# Fitting an antibody to a tetratricopeptide repeat protein

The target is a tetratricopeptide repeat protein from Pseudomonadota, possibly a single domain of it.

Target sequence: MPTENVIQKSAALRGKGKFDDAIELIERSIHNIDPDTKVIAWLEAFRAAKEKGDQALTRKYAELVASEEPDMPSVQDYL

Starting antibody Fv: VH: EVQLQQSGADLVKPGASVKLSCTASGFTSTYSITHWVKQRPEQGLEWIGRIITDYGLTKYDPKFQGKATITTDTSSNTAYLQLSSLTSEDTAVYYCASLLFSPEYNRIYWGQGTSVTVSS VL: DIQMTQSPASLSASVGETVTITCRASGNINYFLAWYQQKQGKSPQLLVYSASSLSDGVPSRFSGSGSGTQYSLKINSLQPEDFGSYYCQHSGQNPETFGGGTKLEIK

The site spans the target's N-terminal segment (Met1 to Gln8), a loop and helix from His31 to Arg47, and a loop carrying Glu69 and Met72. Numbering is sequential along each chain. Antibody residues are marked VH or VL, and unmarked residues belong to the target.

Every structure and every verdict on binding here is computed, not measured. Each trial modifies the incumbent, the best design so far.

## The acidic patch and the N-terminus

Is VH R50L + VL Y49F likely to gain or lose affinity?

Result: Likely to lose it. In CDR-H2, VH Arg50 forms salt bridges with Asp36 and Glu69, which leucine cannot replace. In the framework, VL Phe49 trades Met1 for Asn5, and the pose shifts. Lost charge pairing is a plausible cause.

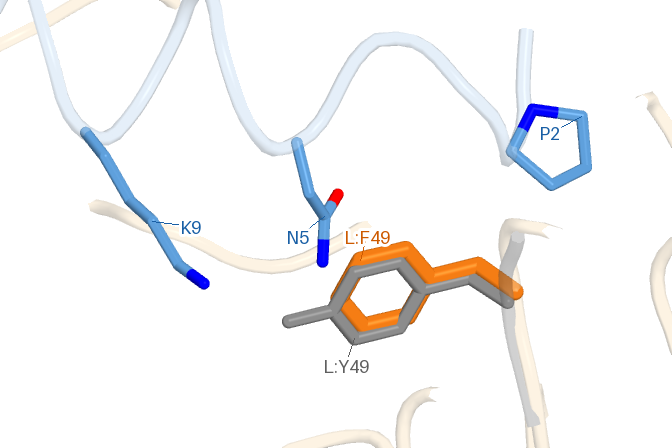
VL Y49F near Pro2, Asn5 and Lys9, with the old binder laid onto the new pose (old side chain gray, new orange, target residues blue). Throughout, dashed lines are the polar contacts of just the one model drawn; the text follows the consensus of the predictions, so the two can differ.

Does VH L99V + P103L outperform the incumbent?

Result: No, predicted performance is on par. In CDR-H3, VH Val99 packs on Met1, whereas the leucine grazed Thr37. VH position 103 only brushes Gln8 either way. The starting design stays.

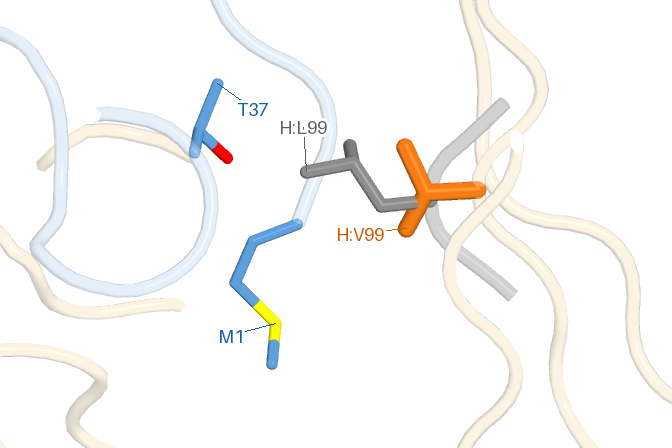
VH L99V with Met1 and Thr37.

Is binding enhanced by VH F101L + VL S91Y?

Result: Yes, it is predicted to be, and both changes carry forward. VH Leu101 keeps Ile40 but gives up phenylalanine's packing on Ile7 and Thr37 and its backbone hydrogen bond to Gln8. In CDR-L3, VL Tyr91 loses serine's hydrogen bond to Asp34 but reaches Met1, as VL Tyr36 now does too. Enclosing the greasy methionine may outweigh the losses.

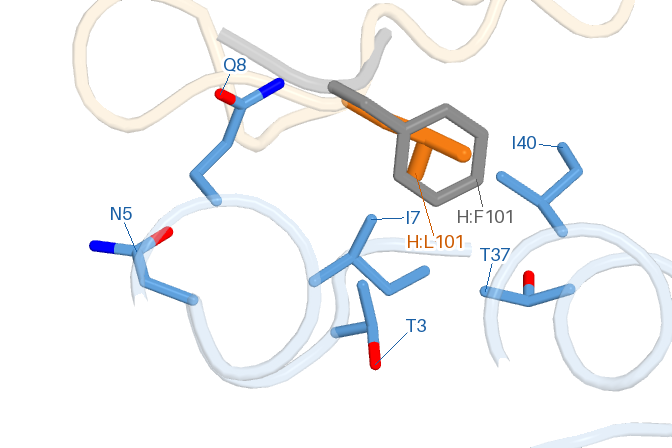
VH F101L with Asn5, Ile7, Gln8, Thr37 and Ile40.

## The Met72 edge and the CDR-H3 loop

How does VH Y55L + Y105K bind compared with the incumbent?

Result: More tightly, by prediction, so it takes over. VH Leu55 only skims Leu43 and Met72, where tyrosine packed. VH Lys105 lies against Pro2, while its predecessor had no steady partner. Backbone hydrogen bonds also form from VH Ser102 to Asn5 and from VH Asn106 to Thr3, suggesting that a better-seated N-terminus drives the gain.

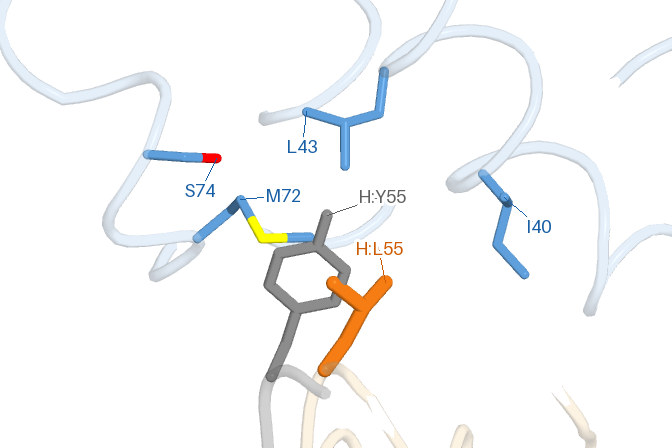
VH Y55L with Ile40, Leu43 and Met72.

Is binding preserved, improved or reduced by VH K105F + VL G92Y?

Result: Greatly reduced in the prediction. VH Phe105 leaves Pro2, VL Leu46 and VL Tyr49 let go of Met1, and the latter loses its hydrogen bond to Pro2's backbone. VL Tyr92 adds bulk yet, like glycine, hardly meets Pro35. The hold on the N-terminus appears to loosen.

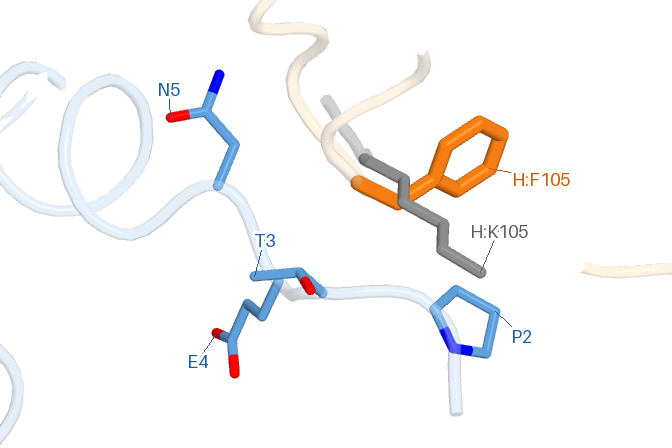
VH K105F with Pro2, Thr3, Glu4 and Asn5.

Should VH L101P + VL Y91F gain or lose affinity?

Result: It is expected to lose a great deal. VH Leu101's backbone hydrogen bond to Asn5 disappears with proline, which stiffens a loop and has no amide hydrogen. VL Phe91 keeps Asp34 but loses Met1, and the backbone bond to Thr3 goes too. Either change could be responsible.

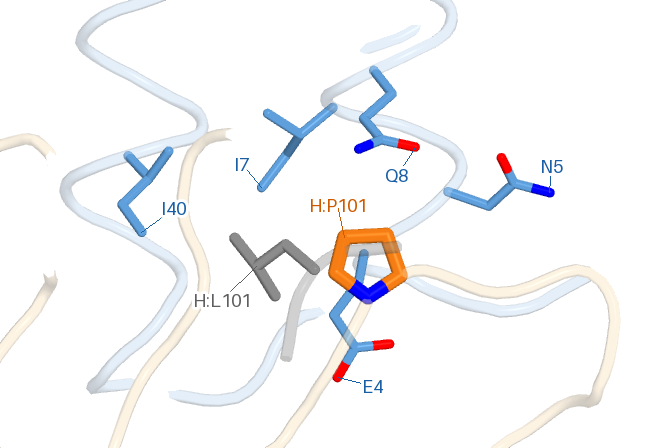
VH L101P with Glu4, Asn5, Ile7, Gln8 and Ile40.

Does VH K105I + VL A34Y beat the incumbent?

Result: No, it is predicted to underperform. VH Ile105 loses lysine's contact with Pro2. In CDR-L1, VL Ala34 grazed Met1, but the larger tyrosine finds no steady partner. Hydrogen bonds to the backbone of Pro2 and Thr3 vanish, again suggesting a looser N-terminus.

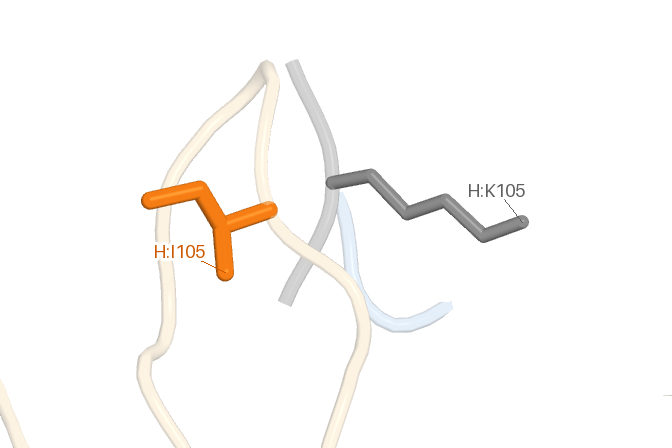
VH K105I, with the old binder laid onto the new pose and no target residue close enough to draw.

Does VH L101I + K105F strengthen binding?

Result: No, predicted binding is diminished. VH Ile101 packs on Ile7, and its backbone bond moves from Asn5 to Gln8. VH Phe105 again misses Pro2, and the backbone bond to Thr3 breaks. Lysine's long, flexible chain may fit beside Pro2 better than a ring or a branched side chain.

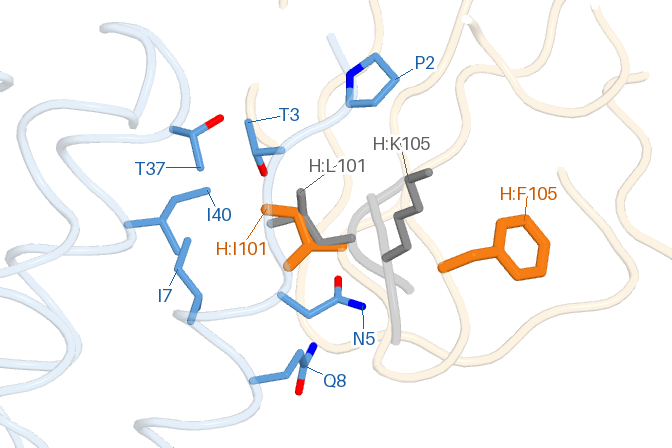
VH L101I + K105F with Pro2, Thr3, Asn5, Ile7 and Gln8.

## Around Asp36 and Asn5

How does VH R50N + VL Y49I compare with the incumbent?

Result: It is modelled to bind more weakly. VH Asn50, short and neutral, forfeits the salt bridges to Asp36 and Glu69. VL Ile49 loses tyrosine's packing on Met1 and Pro2 and its hydrogen bond to Pro2. These positions have only changed together, so their costs cannot be separated.

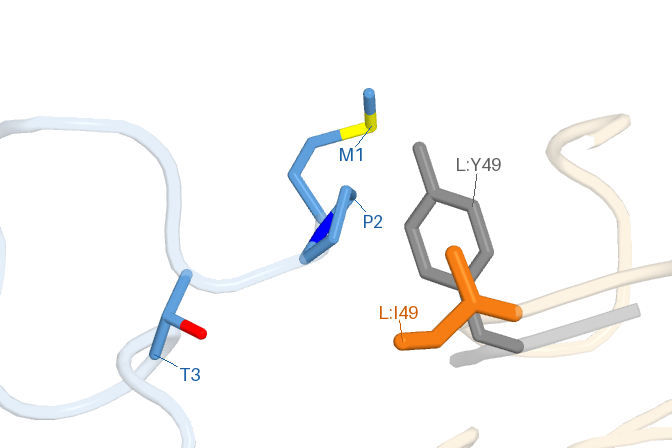
VL Y49I with Met1, Pro2 and Thr3.

Does VH L100I + S102G preserve, improve or reduce binding?

Result: It improves predicted binding and becomes the incumbent. VH position 100 has no steady target contact before or after, and VH Gly102 keeps serine's backbone bond to Asn5. Nearby, VH Leu99 gains Asp34, while VL Tyr91 moves from Asp34 to Pro35. The contacts offer no clear explanation, though glycine may let the loop settle more comfortably.

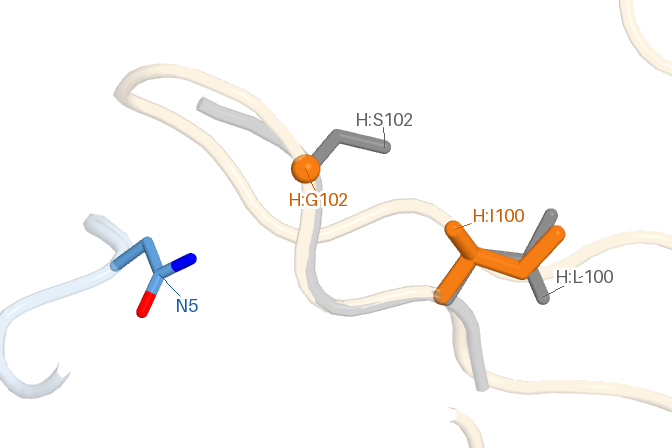
VH S102G + L100I with Asn5.

Is affinity likely to rise or fall with VH G102S + VL E96R?

Result: Likely to fall. VL Arg96 replaces a glutamate near the like-charged Asp36 and forms salt bridges with Asp34 and Asp36, so the contacts do not explain the loss. VH Ser102 keeps the bond to Asn5. Giving up glycine may be costly, or arginine may fit poorly despite its charge.

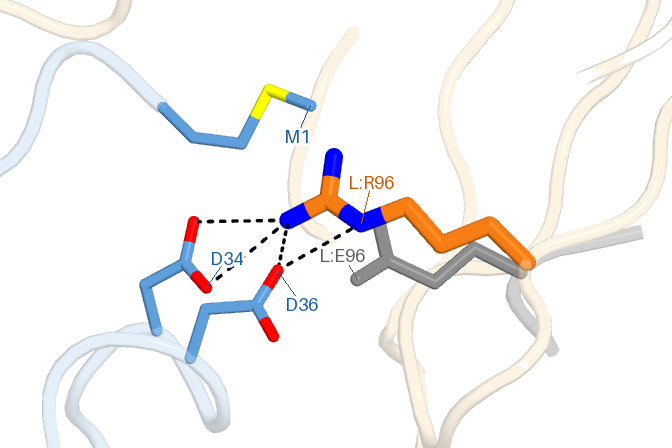
VL E96R with Met1, Asp34 and Asp36.

## The Pro35 loop and the rim

Does VL F32H + Y91W outdo the incumbent?

Result: No, it is predicted to fall far short. VL Phe32 covers Asn32, Ile33 and Pro35, but the smaller, more polar histidine keeps only Pro35. VL Trp91 adds Asp34 to tyrosine's contacts, while VH Leu101 loses its bond to Asn5. Thinner loop coverage or tryptophan's bulk could be to blame.

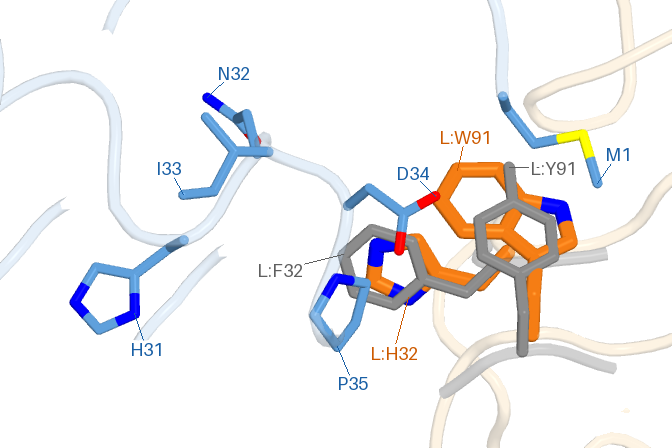
VL Y91W + F32H with Met1, Asn32, Ile33, Asp34 and Pro35.

Is binding enhanced by VH L55N + G102N?

Result: No, it is predicted to be sharply diminished. In the incumbent, VH Leu55 packs on Met72 and VH Gly102 bonds to Asn5. The variant's pose is too uncertain to read new contacts. Asparagine may be too polar for the former site or too large for the latter.

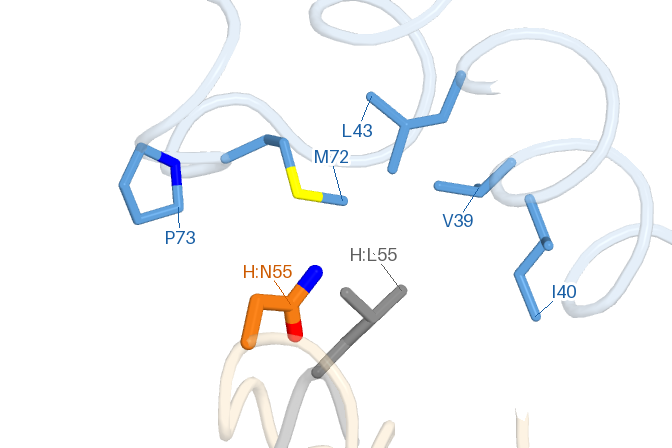
VH L55N with Val39, Ile40, Leu43, Met72 and Pro73.

How does VH L101F + N106G bind relative to the incumbent?

Result: Far more weakly, by prediction. VH Phe101 still touches Thr37, but packs on Asn5 instead of hydrogen bonding to it. VH Gly106 keeps the backbone bond to Thr3 and loses asparagine's packing on Asn5. Contacts with Asn32 and Asp34 also go, so the disturbance seems to spread.

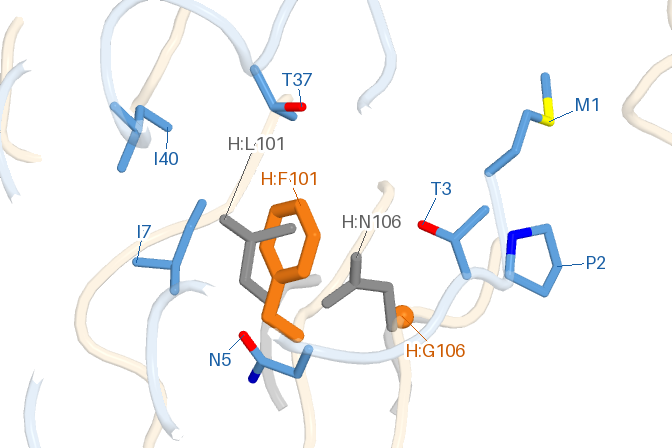
VH L101F + N106G with Thr3, Asn5, Ile7 and Thr37.

Is binding preserved, improved or reduced by VH L57A + I108L?

Result: Preserved in the prediction, and the incumbent stays. VH Ala57 touches Glu69 as leucine did, while VH Leu108 packs on Met1, which isoleucine only brushed. Both sites seem tolerant, unless the effects cancel.

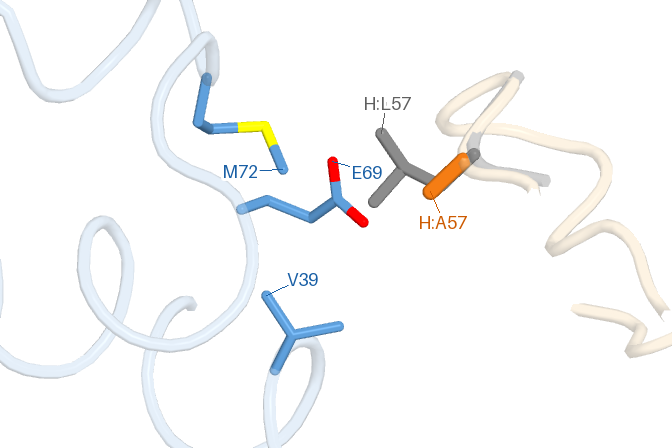
VH L57A with Val39, Glu69 and Met72.

Is VH R50K + N106T likely to gain or lose affinity?

Result: Likely to lose a lot. VH Lys50 keeps the salt bridge to Asp36 but not arginine's packing. VH Thr106 retains asparagine's contacts and adds hydrogen bonds to Met1 and Thr3. As with glycine at that position, contacts with Asn32 and Asp34 disappear, so the extra bonds may come at the expense of overall fit.

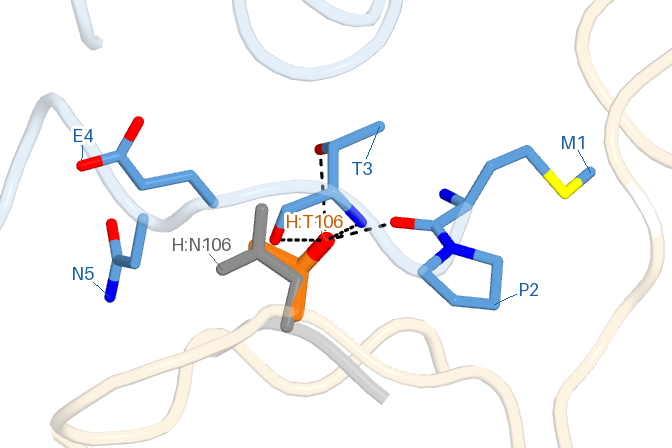
VH N106T with Met1, Pro2, Thr3, Glu4 and Asn5.

## The whole interface

The best design carries VH Y55L + L100I + F101L + S102G + Y105K and VL S91Y. It is predicted to bind far better than the start, with a confidently modelled interface.

Final sequence: VH: EVQLQQSGADLVKPGASVKLSCTASGFTSTYSITHWVKQRPEQGLEWIGRIITDLGLTKYDPKFQGKATITTDTSSNTAYLQLSSLTSEDTAVYYCASLILGPEKNRIYWGQGTSVTVSS VL: DIQMTQSPASLSASVGETVTITCRASGNINYFLAWYQQKQGKSPQLLVYSASSLSDGVPSRFSGSGSGTQYSLKINSLQPEDFGSYYCQHYGQNPETFGGGTKLEIK

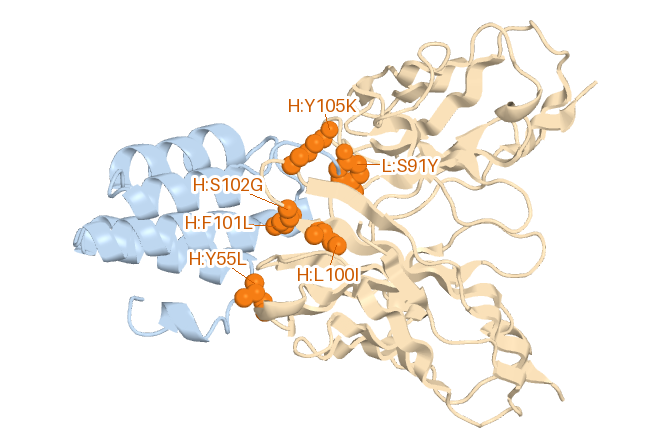
The final complex, with the target pale blue, the binder pale orange and side chains that differ from the start as orange spheres.

Every trial pairs changes, so preferences at single positions are inferences.

The predictions favor a close hold on the N-terminus. That means nonpolar packing on Met1 from VH Leu99, VL Leu46, VL Tyr49 and VL Tyr91, with VH Lys105 against Pro2. VH Leu101, VH Gly102 and VH Asn106 supply backbone hydrogen bonds to Asn5 and Thr3.

Elsewhere, they favor arginine at VH 50 against Asp36, phenylalanine at VL 32 over the Pro35 loop, and leucine at VH 55 beside Met72. VH Tyr31 and VH Ile52 cover Ile40 in the final model. VH positions 57, 103 and 108 appear more forgiving.

They disfavor proline or phenylalanine at VH 101, phenylalanine or isoleucine at VH 105, replacing VH Arg50 or VH Asn106, and added bulk at VL 34 or VL 92. Even new salt bridges and hydrogen bonds can accompany weaker predicted binding, so judge each change by what happens across the whole interface.